# Reading a Bacterial DUF1697 Domain from the Binder's Side

Begin with an arginine. It sits on an exposed strand of the target, a DUF1697 domain-containing protein from Bacteria, and whatever docks there must deal with its positive charge. What should a binder place beside it, and what should it place further along?

Target sequence: MRGINNVGSKRVTMAALKKAFESMGFRNVRTVLASGNVVFETSGGDPHLDLTISRGLEKAIGFPVRVVLRTVRGLRAMIDADPFKGVPSGPDVKLYVTFLAGKSKPASRLELPRPPKGVQIVRVGPGEIFSAVGASPGAGTPELMAFLEKAVGREITTRNWRTVIKLTG

Starting binder sequence: QDDFSGPATAVALLRMPMPPEALIEEAREIFGPRAAEIEDELRRLAASVPDDEGERGYEVALNKIDDFQFKLEEAQ

Predicted structure:
Amino acid sequence: MRGINNVGSKRVTMAALKKAFESMGFRNVRTVLASGNVVFETSGGDPHLDLTISRGLEKAIGFPVRVVLRTVRGLRAMIDADPFKGVPSGPDVKLYVTFLAGKSKPASRLELPRPPKGVQIVRVGPGEIFSAVGASPGAGTPELMAFLEKAVGREITTRNWRTVIKLTG
Amino acid sequence: QDDFSGPATAVALLRMPMPPEALIEEAREIFGPRAAEIEDELRRLAASVPDDEGERGYEVALNKIDDFQFKLEEAQ
């Protein structure tokens, strides 16, 4: 039963990701935490680098993996804009960035449905949604993720804010 | 949107599948005995989101693993 789910199931280790990126020719490849984050150096010159990586990963690991690409410079600019300014802090407050890869990219918070109680949509950027849970009683992280998928589709990838900061440092 | 026309340090953010048994083994590999503190929550998080080939439920749980790692680093 346990081993059967691994046959033909989609499974990738962080070590396998690092090896796959190195095999594609990228340099200084490192993985960050467990949620599927790979930092690497690129020479540039590929306007569809996300598609190139997605296809290379599929060849290396045997199934499609959704890929969102950012530069460290771009993430640093996002962090410096202080997108969570004014959100209450606290031990139970969780902050998230949702990276949009699909065609459904809202221009503002007003284009989104009303979130469940306990979920706050803090800001909508050109390719990101900034959200918080735990600043008030109610729904948590699973409900946030379900809400986002319903609102903007399944071509999204969500990371906690502290992970995003770590990716630049 | 970022521009990859020239050299850059880039970040790939992947939406990874992690079957339920692999999720718990990953936590144990990272945290050793401390994984026991979050195993029930990881199972609950993975089960509380509709399974879309495991990606969304496991993304919630993998973000919890990252959060626990930060928590342990702060306690050190």

The arginine is R66. The binder, a 76-residue minibinder, threads its first strand, residues 8 to 15, between two target strands. One runs through V38 and F40, the other from R66 to V72. The third binder helix lies across R66, R159 and the target helix carrying M145 and E149. No laboratory affinity data support what follows: structures and outcomes alike are computed.

Each trial is compared with the parent sequence, the best design so far. Only a trial predicted to improve binding replaces it.

## The inserted strand and its surroundings

Up, down, or flat: what happens to binding after A10L on the binder strand, made together with E74M near the end of helix 3? Flat, by prediction. L10 keeps A10's backbone pairing with target F40 and adds packing on T42 and T71, while M74 gives up E74's salt bridge with R162. The added greasy contact may offset the lost charge pair, but the two mutations cannot be separated.

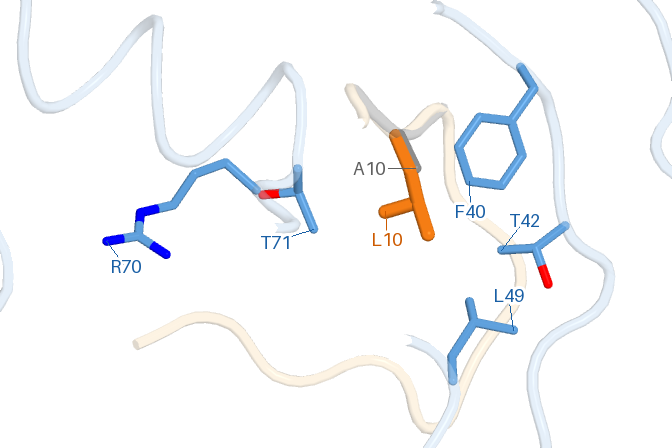
A10L, with the old side chain in gray, the new one in orange and target residues F40, T42, L49, R70 and T71 in blue. Throughout, dashed lines are the polar contacts of just the one model drawn; some don't hold up in repeat predictions, and the text doesn't count them.

How would you characterise the effect of I30L, on binder helix 1? Neutral: predicted binding is essentially unaltered. Both side chains only graze target A34. Isoleucine and leucine are about equally large and greasy, which probably explains why little changes.

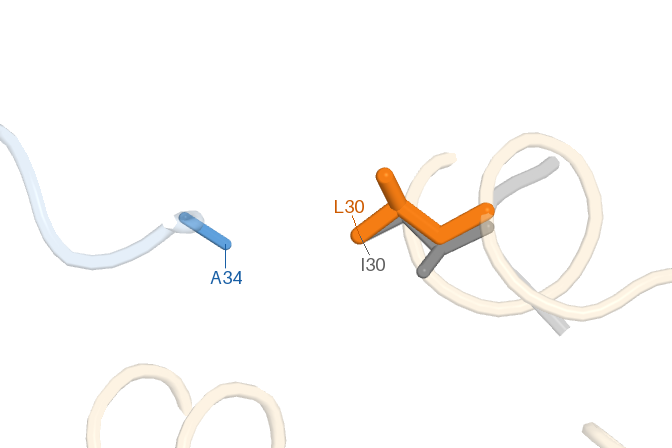
I30L beside target residue A34.

Does E53A, in the loop before helix 3, favour or disfavour binding? It is predicted to do neither. E53 forms a salt bridge with target K10; A53 cannot, and merely brushes R154. That charge pair, probably exposed to water, seems to contribute little.

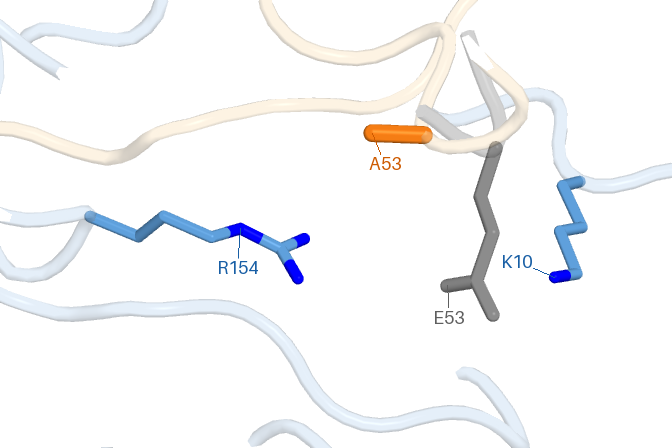
E53A, with target residues K10 and R154.

Can a variant carrying T9F on the strand and M16Q just after it out-bind the parent sequence? No, it falls short in the prediction. T9 pairs with target V72, whereas F9 pairs with F40 and packs on F40, T42, L49, L69 and T71. M16 packs on V12, M14, L17 and G36, whereas Q16 barely meets F63 and P64. The binder also shifts, and F4 loses its backbone pairing with G45. Polar glutamine may suit M16's greasy surroundings poorly, though the trial cannot say which mutation does the harm.

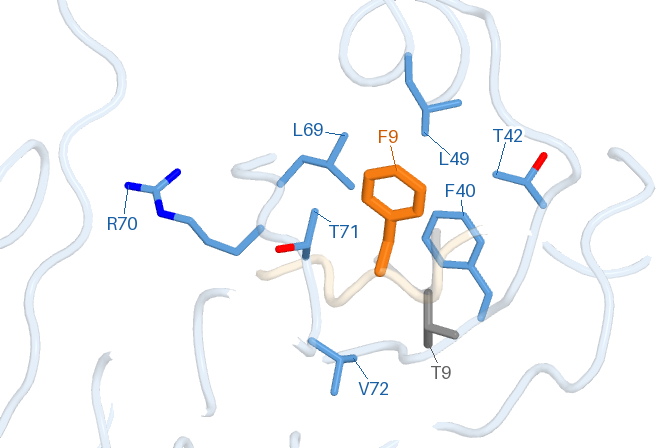
T9F, with the old binder laid onto the new pose and target residues F40, T42, L49, L69, R70, T71 and V72.

Up, down, or flat: where does binding go after R15V at the end of the strand, with D66L on helix 3? Down, and by a large predicted margin. V15 keeps the backbone pairing with target R66 but loses R15's side-chain hydrogen bonds to the backbone of R154 and I156. D66 hydrogen-bonds to A34, S35 and T163, while L66 finds no lasting partner. The pose shifts and E55 loses its salt bridge with R66. Neither replacement side chain can form hydrogen bonds, a likely part of the cost, but the blame cannot be divided.

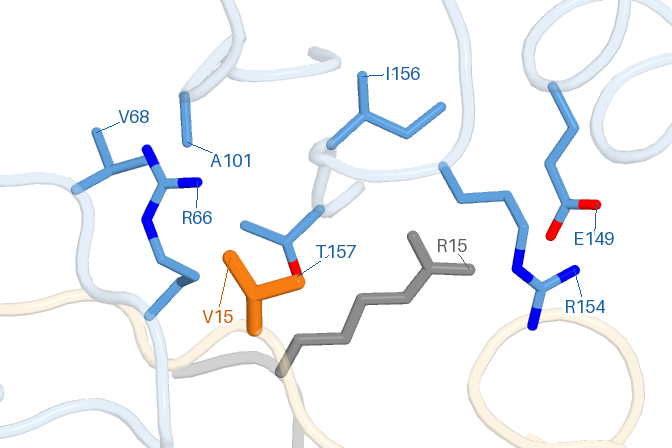
R15V, with target residues R66, V68, A101, E149, R154, I156 and T157.

## Charges along helix 3 and its loop

What is the effect of R56N, on the helix 3 face toward the target's M145 and E149? Neutral, according to the prediction. R56 packs on both residues and forms a salt bridge with E149; the shorter, uncharged N56 only skims them and A146. This surface charge pair may earn little, since both partners must give up water to form it.

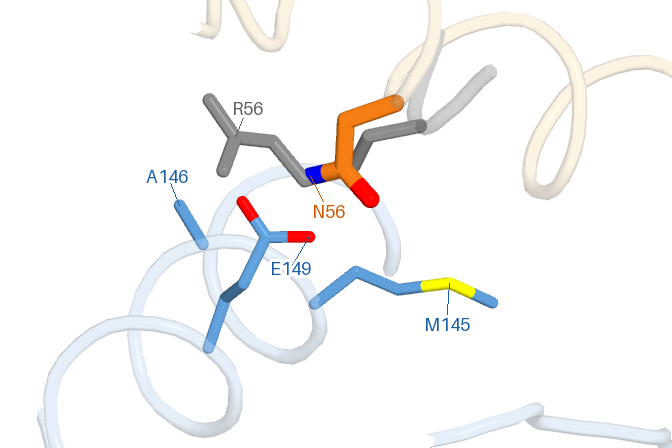
R56N, with target residues M145, A146 and E149.

Does E55K, which reverses a charge facing R66, favour or disfavour binding? Neither, as modelled. E55's salt bridge with target R66 disappears and K55 makes no steady contact. Elsewhere, binder E29 gains a salt bridge with target R11, which may help to balance the loss.

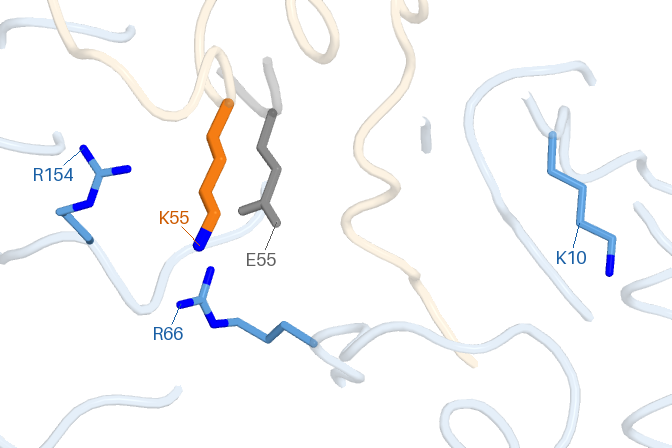
E55K, with target residues K10, R66 and R154.

Can the D52A variant, changed in the loop leading to helix 3, out-bind the parent sequence? No, it ties in the prediction. D52 forms a salt bridge with target R154, and A52 touches nothing steadily. Binder E53 now pairs with R154 instead, so a neighbouring acid probably covers the loss.

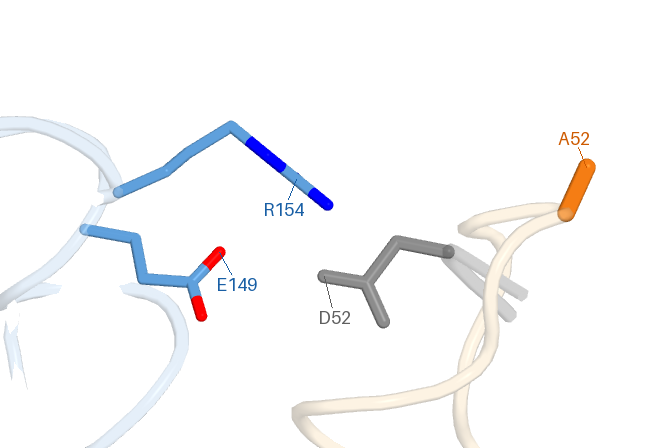
D52A, with target residues E149 and R154.

Up, down, or flat: what does R15W do on its own at the end of the strand? Flat, by prediction. W15 retains the backbone pairing with target R66 and packs on it, but R15's side-chain hydrogen bonds to the backbone of R154 and I156 are gone. The broad aromatic side chain may make up for them.

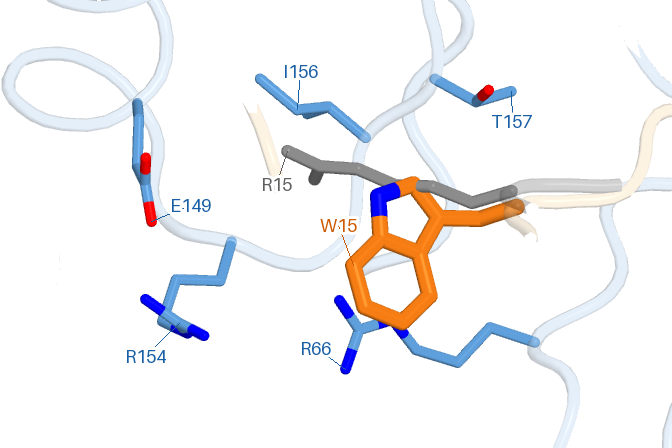
R15W, with target residues R66, E149, R154, I156 and T157.

## The loop beside G45

How do F4L and S5N, together in the loop before the strand, affect binding? Their predicted effect is neutral. F4 packs on target L49, L69, R70 and T71 and pairs its backbone with G45; L4 holds only L69 and T71. N5 keeps the backbone pairing that S5 has with G45. Leucine is still greasy, which may be enough here, though the pair is tested only as a unit.

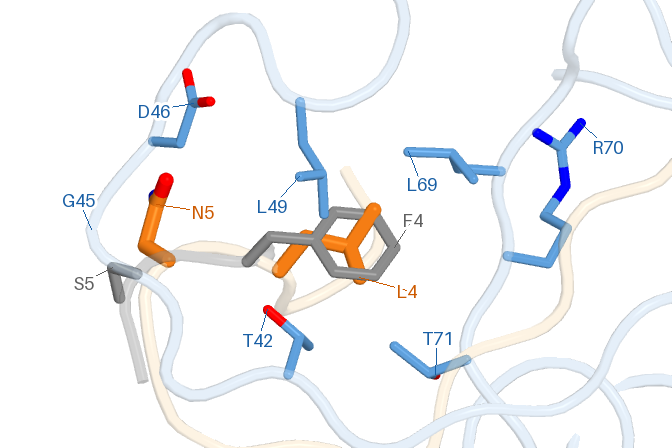
F4L and S5N, with target residues T42, G45, D46, L49, L69, R70 and T71.

Does S5V, at the second of those positions, favour or disfavour binding? It is expected to do neither. The backbone pairing with target G45 survives, and neither side chain has any other steady contact. The backbone probably does the work at this position.

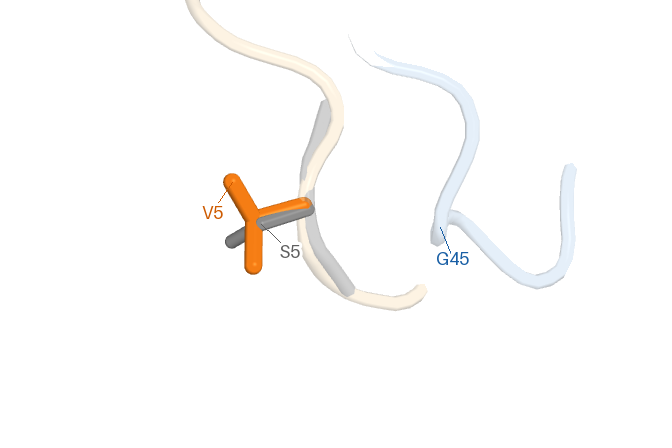
S5V beside target residue G45.

## R159 and the strand opposite it

Can E59D, which shortens an acid on helix 3, out-bind the parent sequence? Yes, it can, by prediction, and plainly. D59 keeps the side-chain hydrogen bond to the backbone of target T158 and the salt bridge with R159. It trades packing on T157 and T158 for packing on M145. Nearby, L13 gains R159 but loses N37 and V68. The shorter acid may keep the charge pairing with a better fit, though the contacts alone do not settle it. E59D joins the parent sequence.

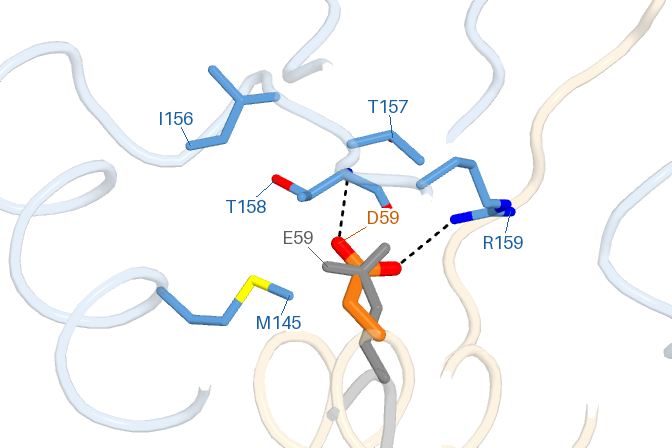
E59D, with target residues M145, I156, T157, T158 and R159.

Up, down, or flat: where does binding go after G6S, back in the loop before the strand? Flat, as computed. Glycine and serine both lie lightly against target S43, G44 and G45, and the added side chain is small, which probably limits its effect. Binder M18, E25 and E29 lose their contacts with R11, at no visible predicted cost.

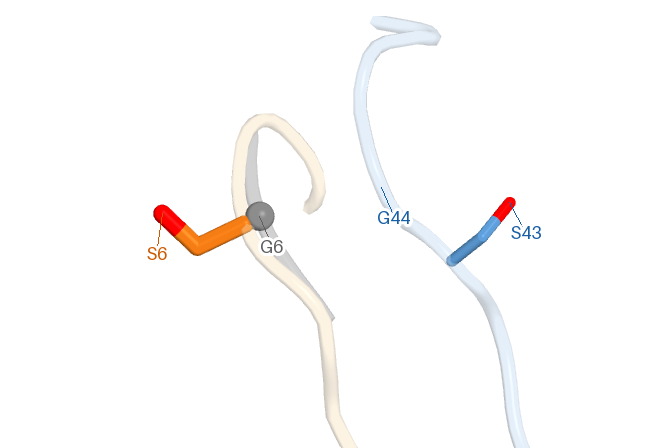
G6S, with target residues S43 and G44.

What do L13R in mid-strand and E55K on helix 3 do to binding together? The effect is unfavourable, and the predicted loss is large. L13 pairs with target V68 and packs on F99 and R159. R13 pairs with R66 instead, bringing a like charge close to it, and forms a salt bridge with E155. The pose shifts, D2 loses its contacts with R70 and T71, and K55 again finds no partner. E55K alone is flat in the earlier parent sequence, so the charge at position 13 is the likelier culprit, but this remains an inference.

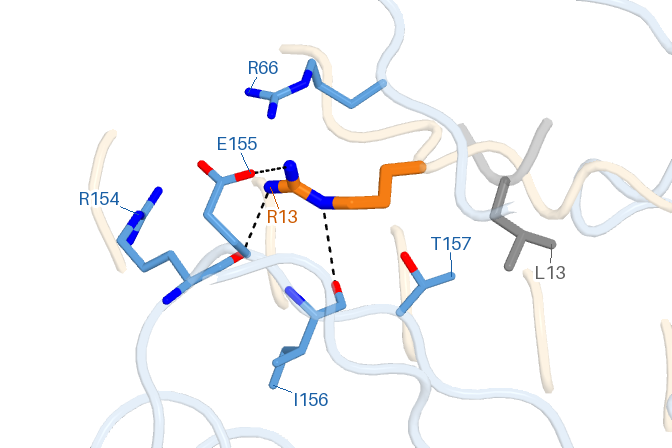
L13R, with the old binder laid onto the new pose and target residues R66, R154, E155, I156 and T157.

## Helix 3 against the A34 loop, and the strand again

Do A61L and D66S, both on helix 3, favour or disfavour binding? Together they favour it, by a plain predicted margin. Position 61 has no steady target contact before or after. D66 packs on target L33 and hydrogen-bonds to A34, N37 and T163, while S66 only skims L33, N160 and T163. Elsewhere, binder Y58 gains a hydrogen bond to S35 and packs on G36. Serine has no charge to strip of water, which may help, but the contacts do not fully explain the gain or divide the credit. Both mutations enter the parent sequence.

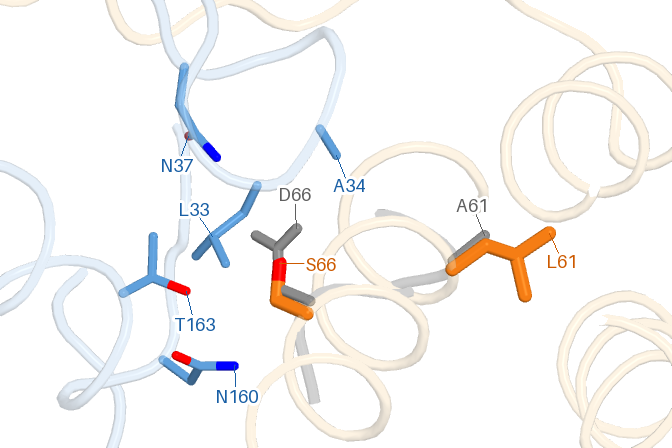
D66S and A61L, with target residues L33, A34, N37, N160 and T163.

Can the L13F variant, changed in mid-strand, out-bind the parent sequence? No, it ties in the prediction. F13 keeps the backbone pairing with target V68 and the packing on F99 and T157, then reaches R70, L75, R159 and L167 as well. Leucine may already meet this spot's need for a greasy side chain.

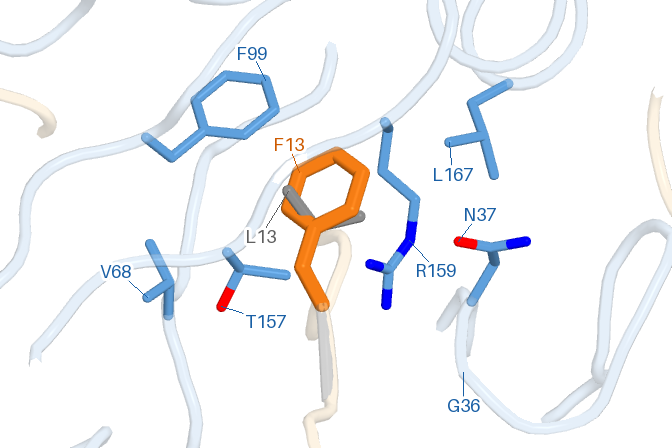
L13F, with target residues G36, N37, V68, F99, T157, R159 and L167.

Up, down, or flat: what follows R56W, on the helix 3 face toward E149? Flat, the prediction says. W56 loses the salt bridge with target E149 but packs on P142, M145, A146 and E149. Asparagine is also flat here, so the charge pair probably matters little.

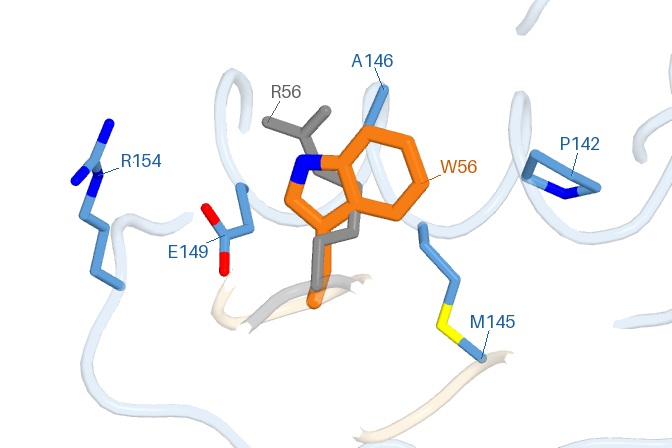
R56W, with target residues P142, M145, A146, E149 and R154.

How does M18E, in the loop after the strand, affect binding? Its predicted effect is neutral. M18 packs on target R11; E18 instead packs on V12 and F63, with a side-chain hydrogen bond to the backbone of V12. Nearby, P17 and P19 lose K10. Gains and losses seem to cancel.

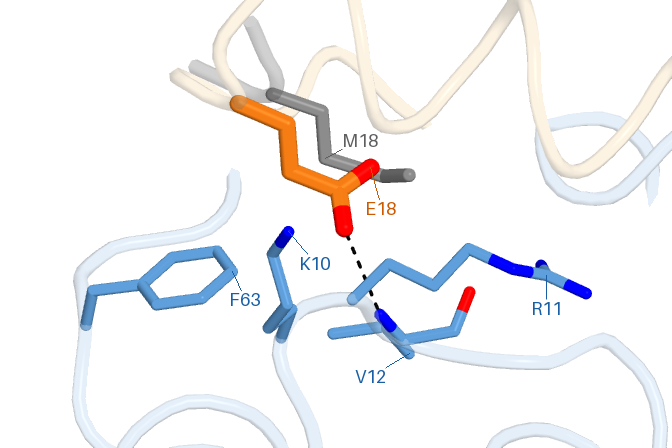
M18E, with target residues K10, R11, V12 and F63.

The best design overall is therefore the starting sequence with E59D, A61L and D66S, and it is predicted to bind better than the start.

Final binder sequence: QDDFSGPATAVALLRMPMPPEALIEEAREIFGPRAAEIEDELRRLAASVPDDEGERGYDVLLNKISDFQFKLEEAQ

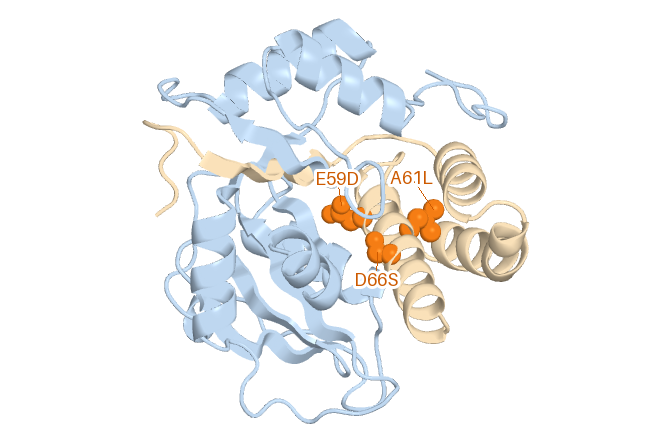
The whole final complex, with the target in pale blue, the binder in pale orange and the side chains that differ from the start as orange spheres.

## What this target wants from a binder

The predictions favor a strand that fills the gap between the target's two strands, its backbone paired on both sides. Within it, position 13 suits a greasy side chain: leucine and phenylalanine tie, while arginine comes with a large loss, though alongside E55K. Position 15 tolerates tryptophan as well as arginine. Valine there fails badly, but only in company with D66L.

On helix 3, the clearest lesson is position 59, where an acid meets R159 and the backbone of T158, and aspartate is favored over glutamate. At position 66, serine is favored when leucine sits at 61, whereas leucine at 66 appears only in a failing pair. Treat both as hints.

Other positions look forgiving. Single changes at 5, 6, 18, 30, 52, 53, 55 and 56 leave predicted binding about level, even where a salt bridge vanishes. Counting charge pairs is therefore a poor guide here.

What is best avoided? Probably a positive charge at position 13, and, more tentatively, T9F with M16Q, which shifts the pose and weakens predicted binding.